The site on the bacterial protein YffB posed a problem of mixed chemistry. Leucines and a phenylalanine, spread across strand and helix, offered a nonpolar surface, while charged residues, amides and backbone groups lay close by. A nanobody had to cover the first without leaving the others short of water or hydrogen-bond partners.

Target sequence: MKLYGIPNCNTVKKARTWLDENSVAYEFHDFKKLGIDEATIKQWLTQQPWDKLVNRAGMTWRNLSDAEIATVTDNLSAMQLMMTKTSVIKRPLLVKDDSLLALGFDEATYQQLFNH

Starting nanobody: EVQLVESGGGLVQPGGSLRLSCAASGFTISNYVMSWVRQAPGKGLEWIGRINLLGNPYYNPSLKSLVTISRDNSKNTLYLQMNSLRAEDTATYYCARNAVFNLDRMDIWGQGTTVTVSS

The predicted pose of the binder on its target:
Amino acid sequence: MKLYGIPNCNTVKKARTWLDENSVAYEFHDFKKLGIDEATIKQWLTQQPWDKLVNRAGMTWRNLSDAEIATVTDNLSAMQLMMTKTSVIKRPLLVKDDSLLALGFDEATYQQLFNH
Amino acid sequence: EVQLVESGGGLVQPGGSLRLSCAASGFTISNYVMSWVRQAPGKGLEWIGRINLLGNPYYNPSLKSLVTISRDNSKNTLYLQMNSLRAEDTATYYCARNAVFNLDRMDIWGQGTTVTVSS
């Protein structure tokens, strides 16, 4: 089980607290320290389109120039953005054996995945 | 190619037991919530229960005493054990994969296996 995110993000903190309290083992992947590799993003993009993975409501996206935004039109261009500006990636991402299980934190979803 | 194949259906006497199997290919079943669903002749779909990523089952309360859901990760296979079968349990039984971001929906269905409980 891997949880991807940024440690100072409140939603990421909530997910980590929930996993810890429910004794679900996971490895945390800090985007700020480790970045993200192309193979991992490609694997996610086989499961969800880029518009599900990119947070277009956040400040990182909103601070892009109109020219930069115009280049993000498909999975390949979105992957390049996600690798260079990991803060655009929706967080946290919950992954098991390359299978994308959850985007963001929703307690009801985490309960259904792991508990009764 | 993602596929679910049920087996183990057939004719069974009232009061009998039956174990259905669902072999998964193209994905690892332990990475998904998996469900069993049945459809009696002329009726709608009835959800039986699910098994989550940690192997914890949750059942339809009306069926909880009659069924057990389990899986064997080494065989990539889901099971439904049914006991004390009655004529009303006659149905086509489906295994299904719950959709990742909407666990109330099934995104992959098997073809089904038919169970007939003969009175």
């Amino acid at each position: 089980m891997k949880l991807y995110g940024i440690p100072n993000c409140n939603t990421v903190k909530k997910a980590r607290t929930w996993l810890d309290e429910n004794s679900v083992a996971y490895e945390f992947h800090d985007f700020k320290k480790l970045g993200i590799d192309e193979a991992t993003i490609k694997q996610w993009l086989t499961q969800q389109p880029w518009d599900k993975l990119v947070n277009r409501a956040g400040m990182t996206w909103r601070n892009l120039s109109d020219a930069e935004i115009a280049t993000v039109t498909d999975n390949l261009s979105a992957m390049q953005l996600m690798m260079t500006k990991t803060s655009v990636i929706k967080r946290p991402l919950l992954v098991k054996d390359d299978s994308l299980l959850a985007l963001g934190f929703d307690e009801a979803t985490y309960q259904q995945l792991f508990n009764h | 190619e993602v596929q679910l194949v049920e087996s183990g259906g057939g004719l069974v006497q009232p009061g009998g037991s039956l174990r259905l199997s669902c072999a998964a290919s193209g994905f690892t079943i332990s990475n998904y919530v998996m469900s069993w669903v049945r459809q009696a002749p002329g009726k709608g779909l009835e959800w039986i229960g699910r098994i989550n990523l940690l192997g914890n089952p949750y059942y339809n309360p009306s069926l909880k005493s009659l069924v057990t859901i389990s899986r064997d990760n080494s065989k990539n296979t889901l099971y439904l054990q049914m006991n004390s079968l009655r004529a009303e349990d006659t149905a086509t039984y489906y295994c299904a994969r719950n959709a990742v971001f909407n666990l109330d929906r099934m995104d992959i269905w098997g073809q089904g296996t038919t169970v007939t409980v003969s009175s």

All structures and binding effects here were model predictions, and experiments might show something different. Numbering ran sequentially along each chain rather than following an antibody scheme.

At the start, binder Ser30 and Asn31 in CDR1 met target Lys96, and binder Val33 touched target Leu113. CDR2 gathered around target Leu113, Phe114 and the end of the chain. CDR3 spanned target Gln48, the strand from Leu101 to Leu103, and helix residues Gln112 and Leu113. This design was the first reference, meaning the best design so far, on which substitutions were made and judged.

Trial 1, Leu54Lys in CDR2, weakened predicted binding. The leucine had rested against target Phe114, whereas the lysine variant could not be placed reliably. A charged amine was probably a poor replacement for a branched hydrocarbon beside that ring.

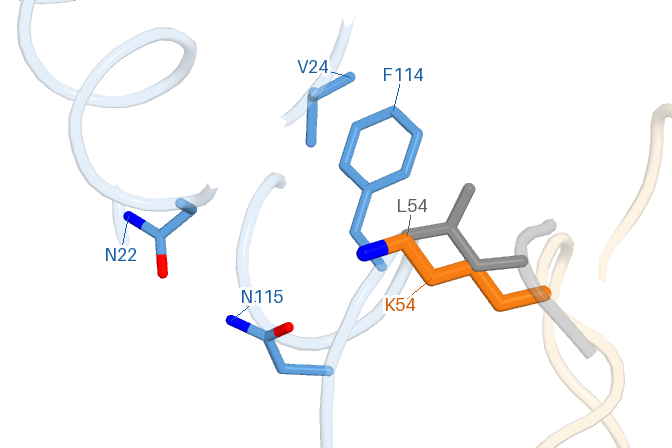
Leu54Lys near target Val24, Phe114 and Asn115, with the old side chain in gray, the new one in orange and target residues in blue. Dashes in these pictures mark polar contacts in a single prediction; the text goes by what most predictions agree on, which may be fewer bonds.

In trial 2, Asn31Gln in CDR1 was predicted to be harmful. Binder Asn31 had lain against target Lys96, and no dependable arrangement emerged with glutamine. The amide was retained but sat one methylene farther out, suggesting that reach mattered here.

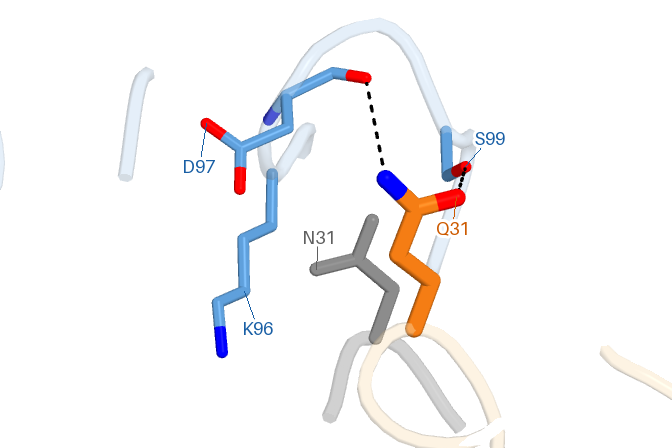
Asn31Gln beside target Lys96, Asp97 and Ser99.

Trial 3 combined Asn52Gln and Asn56Thr in CDR2, and the modelled interface deteriorated. Binder Asn52 had contacted target Leu113 and Phe114 and hydrogen-bonded to the backbone of Phe114 and Asn115. Binder Asn56 had also bonded to the target Phe114 backbone while touching His116. The variant's placement was uncertain. Changing side-chain lengths may have spoiled these directional bonds, but neither substitution could be blamed individually.

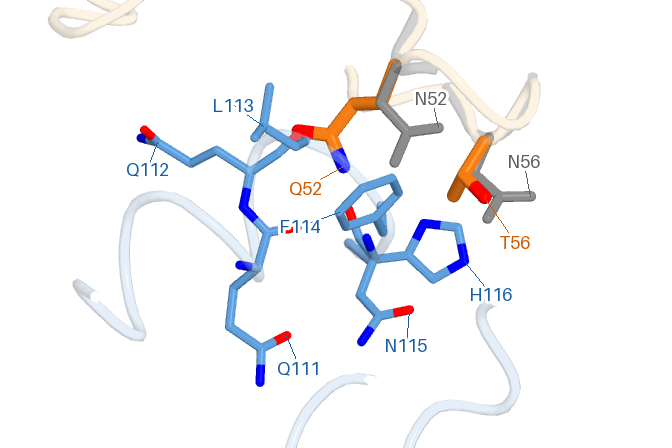
Asn52Gln and Asn56Thr, laid onto the reference pose, with target residues Gln111 through His116.

Phe101Val in CDR3, trial 4, made the nanobody less likely to bind, by the model. The ring had covered target Gln48, Leu101, Ala102 and Leu103. Valine gave no trustworthy complex, perhaps because it was too short to span that patch.

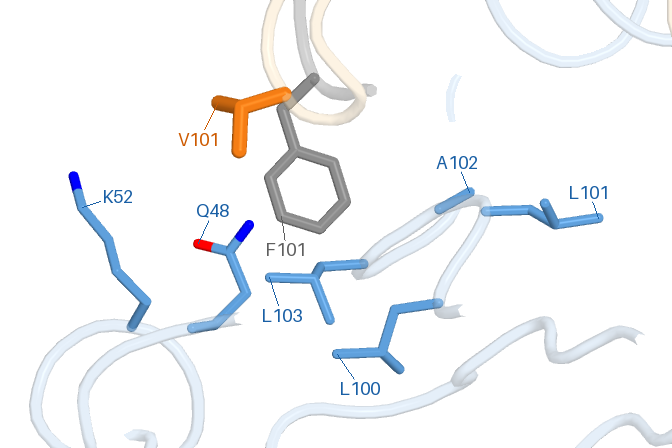
Phe101Val near target Gln48 and Leu100 through Leu103.

Trial 5, Phe101Leu, was predicted to be helpful. Leucine kept the contacts with target Gln48, Ala102 and Leu103, though not with target Leu101. It reached farther than valine and was less bulky than phenylalanine, which may have let it settle more easily against the strand. This variant became the reference.

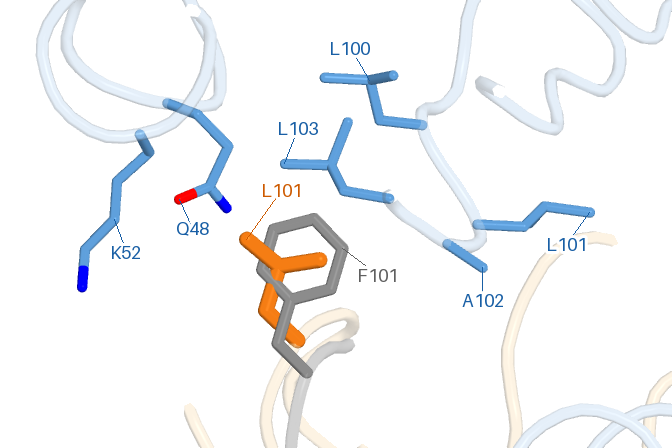
Phe101Leu with target Gln48, Leu101, Ala102 and Leu103.

With Val100Leu in trial 6, predicted binding became much stronger. In the reference, this CDR3 valine had touched target Leu100 and Leu101. The new leucine touched only target Leu101, while its neighbour, binder Leu101, picked up target Leu100. The longer side chain may have reseated the loop along the strand, although that small exchange did not fully explain so large a gain. The substitution was carried forward with Phe101Leu.

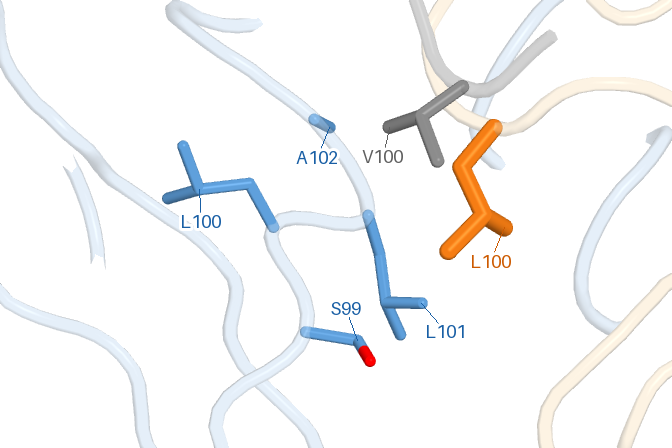
Val100Leu alongside target Ser99 through Ala102.

Trial 7 introduced Leu103Arg in CDR3, which was predicted to be severely damaging. The leucine had leaned on target Gln112 and Leu113. Arginine kept those contacts and added hydrogen bonds to target Gln112 and the backbone of target Leu101. Elsewhere, however, binder Val33 lost target Leu113, and binder Leu100 shifted from target Leu101 to Ser99. The new bonds apparently could not repay the lost nonpolar packing and the cost of drawing a charge out of water.

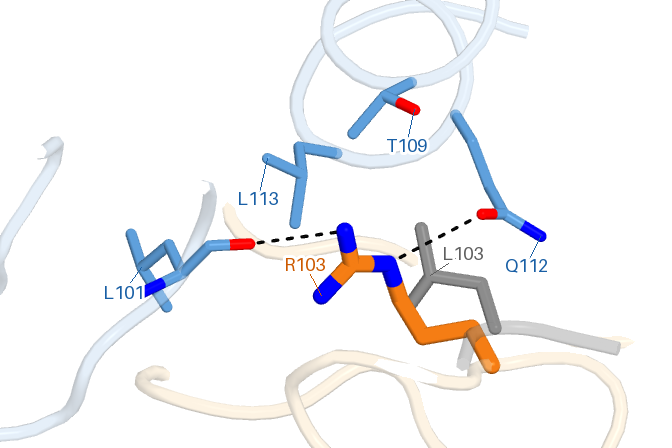
Leu103Arg among target Leu101, Thr109, Gln112 and Leu113.

Pro57Thr in CDR2, trial 8, was predicted to be harmless, leaving the design about level with the reference. Proline had made no lasting target contact, and threonine only grazed target His116. Binder Asn52 gained a hydrogen bond to the target Gln112 backbone, and binder Asn56 gained contact with target Asn115. These additions brought no clear benefit, and the reference stayed unchanged.

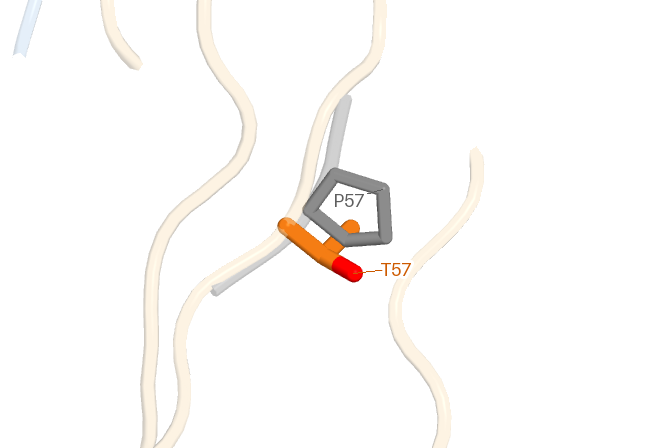
Pro57Thr, with no target residue close enough to be drawn.

Trial 9 paired Asn31Gln in CDR1 with Arg50Ser in CDR2, and predicted binding was much weaker. In the current reference, binder Asn31 had packed against and hydrogen-bonded to target Lys96 and Asp97, while binder Arg50 had brushed target Gln112. The variant sat differently on the target, with Gln31 just reaching target Pro49 and Ser50 lacking a consistent partner. Glutamine had already been unfavorable alone, but the serine's share of this loss remained unknown.

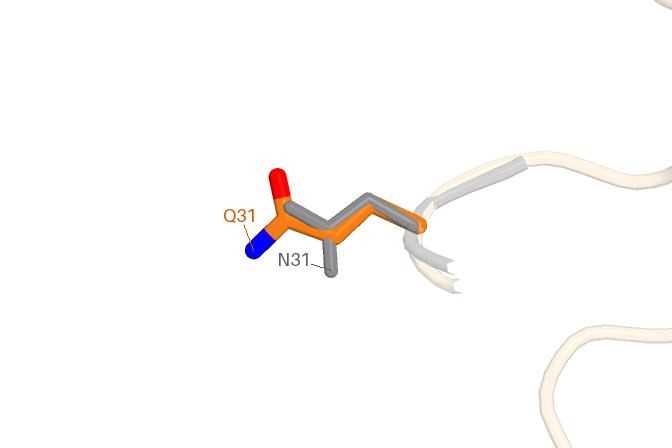
Asn31Gln, with the reference laid onto the variant's pose and no target residue near enough to be drawn.

In trial 10, Leu54Asp made the modelled interface deteriorate sharply. Leucine's contact with target Phe114 gave way to a complex with no well-defined geometry. Since both a positive and a negative residue had now fared poorly here, the likely requirement was nonpolar cover for the ring.

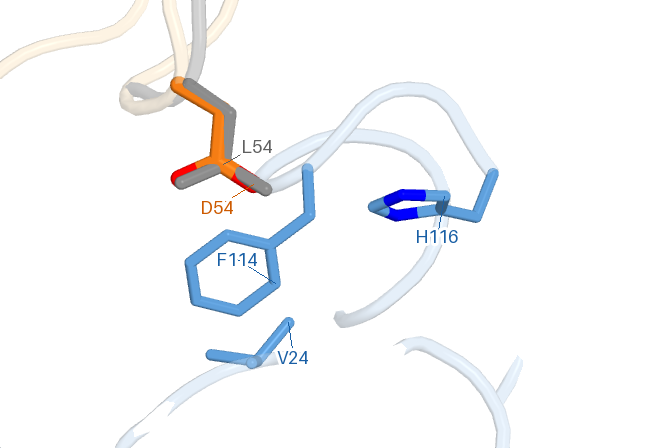
Leu54Asp near target Val24, Phe114 and His116.

Trial 11, Leu101Tyr, left the nanobody far less likely to bind, by the model. Binder Leu101 had nestled against target Gln48 and the whole stretch from Leu100 to Leu103. No reliable placement was found with tyrosine. Its rigid ring may have crowded the strand, and its hydroxyl would have needed a partner on a largely nonpolar patch.

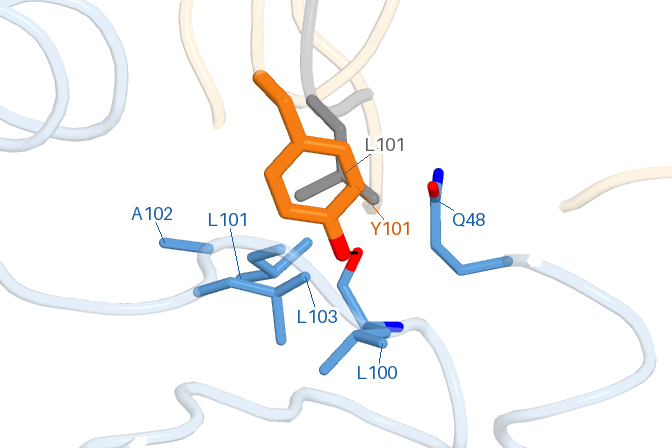
Leu101Tyr beside target Gln48 and Leu100 through Leu103.

Leu53Trp in CDR2, trial 12, was predicted to be very harmful. Binder Leu53 had bridged target Leu101 on the strand and Phe114 on the helix, while its backbone hydrogen-bonded to that of target Leu113. The tryptophan variant had no convincing docked position. Plausibly the indole was too large to fit while the backbones stayed within bonding distance.

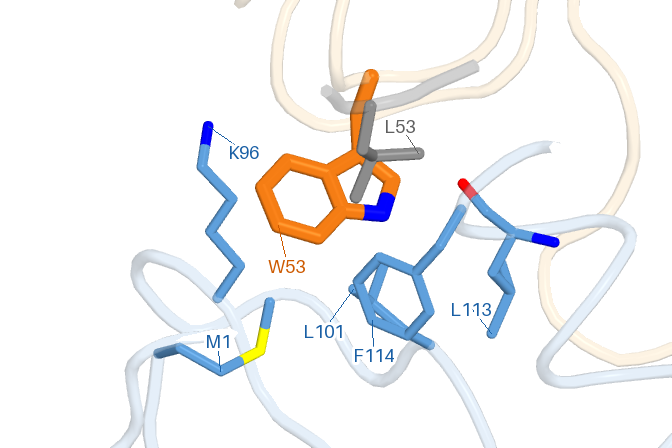
Leu53Trp among target Lys96, Leu101, Leu113 and Phe114.

Trial 13 joined Ile29Phe in CDR1 with Pro57Thr in CDR2, and the modelled interface improved. Neither position held a persistent target contact before or after, so the effect seemed indirect. Binder Ser30 now hydrogen-bonded to target Lys96 through its side chain instead of its backbone. Binder Asn31 left target Asp97 and gained bonds to target Ser99 and the Lys96 backbone. Because Pro57Thr alone had been neutral on the same reference, Phe29 may have reshaped CDR1, either by itself or with help from Thr57. Both substitutions entered the reference.

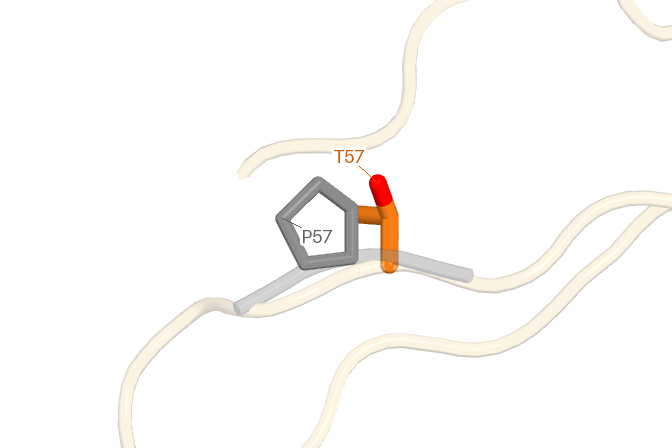
Pro57Thr in trial 13, with no target residue within drawing distance.

In trial 14, Leu101Ile was predicted to be tolerated, with no clear gain or loss. Isoleucine retained the contacts with target Gln48, Leu100, Ala102 and Leu103 and dropped the one with target Leu101. Aliphatic character and size seemed to matter more than the branch point. The reference kept its leucine.

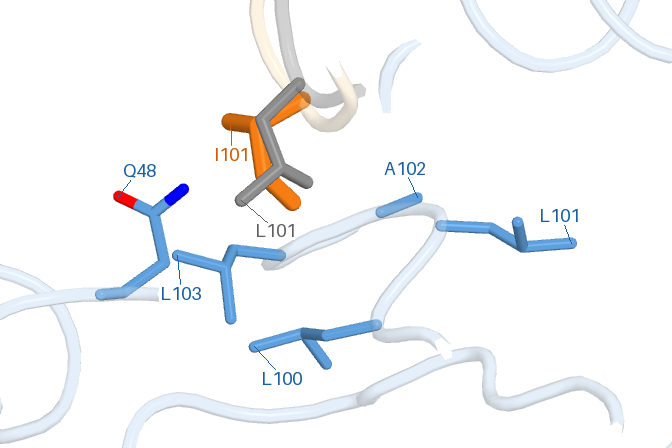
Leu101Ile with target Gln48 and Leu100 through Leu103.

Val33Tyr in CDR1, trial 15, greatly weakened predicted binding. The compact valine had sat against target Leu113, which binder Asn52 and Leu103 also touched. The tyrosine variant could not be positioned with any certainty, possibly because this shared space had no room for a phenol ring.

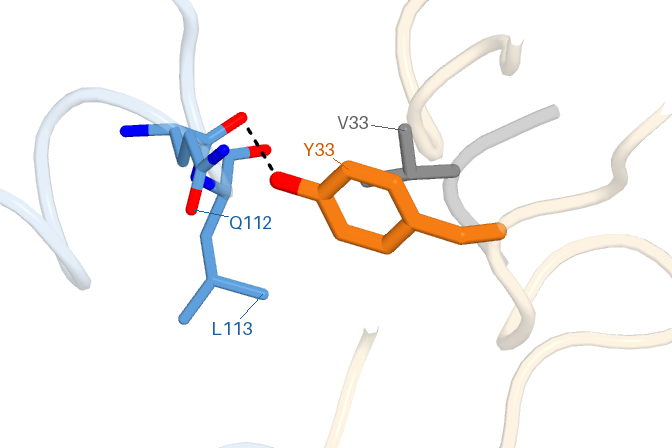
Val33Tyr next to target Gln112 and Leu113.

Trial 16, Leu101Phe, restored the starting residue and was predicted to be highly damaging. The ring touched the same target residues as leucine had, Gln48 and Leu100 through Leu103. Elsewhere, binder Leu53 gained packing against target Leu113, and binder Ser30 lost its hydrogen bond to target Lys96. These changes hardly explained the size of the loss, but its direction agreed with trial 5.

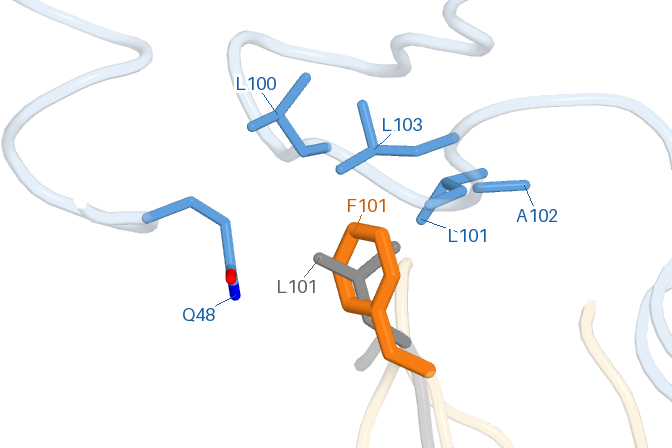
Leu101Phe alongside target Gln48 and Leu100 through Leu103.

With Asn31Lys in trial 17, the nanobody was much less likely to bind, by the model. Asparagine had fitted against target Lys96 and Ser99, hydrogen-bonding to their side chains and to the Lys96 backbone. The variant yielded no credible pose. Lysine was longer and could not accept hydrogen bonds, and its charge was probably unwelcome beside target Lys96.

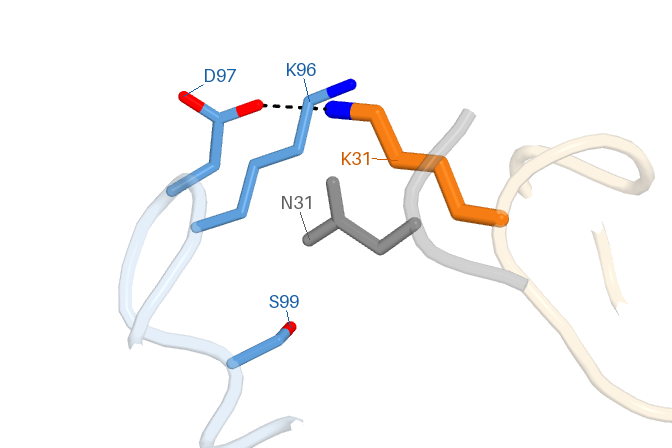
Asn31Lys near target Lys96, Asp97 and Ser99.

Trial 18 tested Leu53Met, and the modelled interface deteriorated greatly. Methionine still touched target Leu101, but leucine's packing against target Phe114 and its backbone bond to target Leu113 were gone. Together with the tryptophan result, this suggested that the position depended on leucine's compact, branched shape as well as its hydrophobicity.

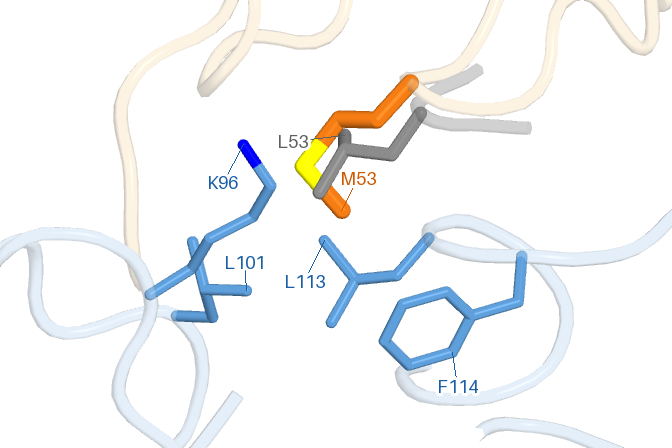
Leu53Met with target Lys96, Leu101, Leu113 and Phe114.

The best design overall came from trial 13 and carried Ile29Phe, Pro57Thr, Val100Leu and Phe101Leu. Its predicted binding was much stronger than that of the start, and its interface was modelled with confidence.

Final nanobody: EVQLVESGGGLVQPGGSLRLSCAASGFTFSNYVMSWVRQAPGKGLEWIGRINLLGNTYYNPSLKSLVTISRDNSKNTLYLQMNSLRAEDTATYYCARNALLNLDRMDIWGQGTTVTVSS

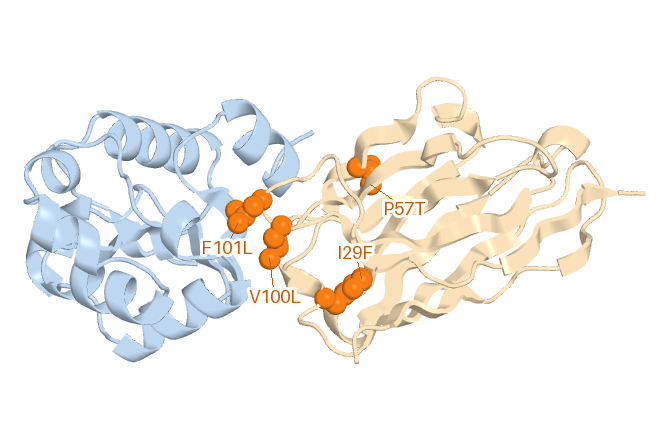
The whole final complex, with the target in pale blue, the binder in pale orange and side chains that differ from the start as orange spheres.

Taken together, the predictions favored closely sized aliphatic side chains over the target's nonpolar surface. Binder position 101 did best with leucine or isoleucine against target Gln48 and the strand, where valine appeared too short and aromatic rings too bulky. At binder position 100, which finally lay against target Ser99, leucine was preferred to valine. Around target Leu113 and Phe114, the favored binder residues were a small valine at 33 and leucines at 53, 54 and 103.

For the polar groups, the predictions favored short hydrogen-bonding side chains: binder Asn31 facing target Lys96 and Ser99, with Ser30 alongside, and binder Asn52 and Asn56, tested only together, facing the backbone near the target's end. Binder Phe29 and Thr57 helped as a pair without steadily touching the target. The predictions argued against charges at binder positions 31, 54 and 103, a longer amide at 31, aromatic rings at 33, 53 and 101, and methionine at 53. They also gave no support to adding hydrogen bonds at the expense of nonpolar packing.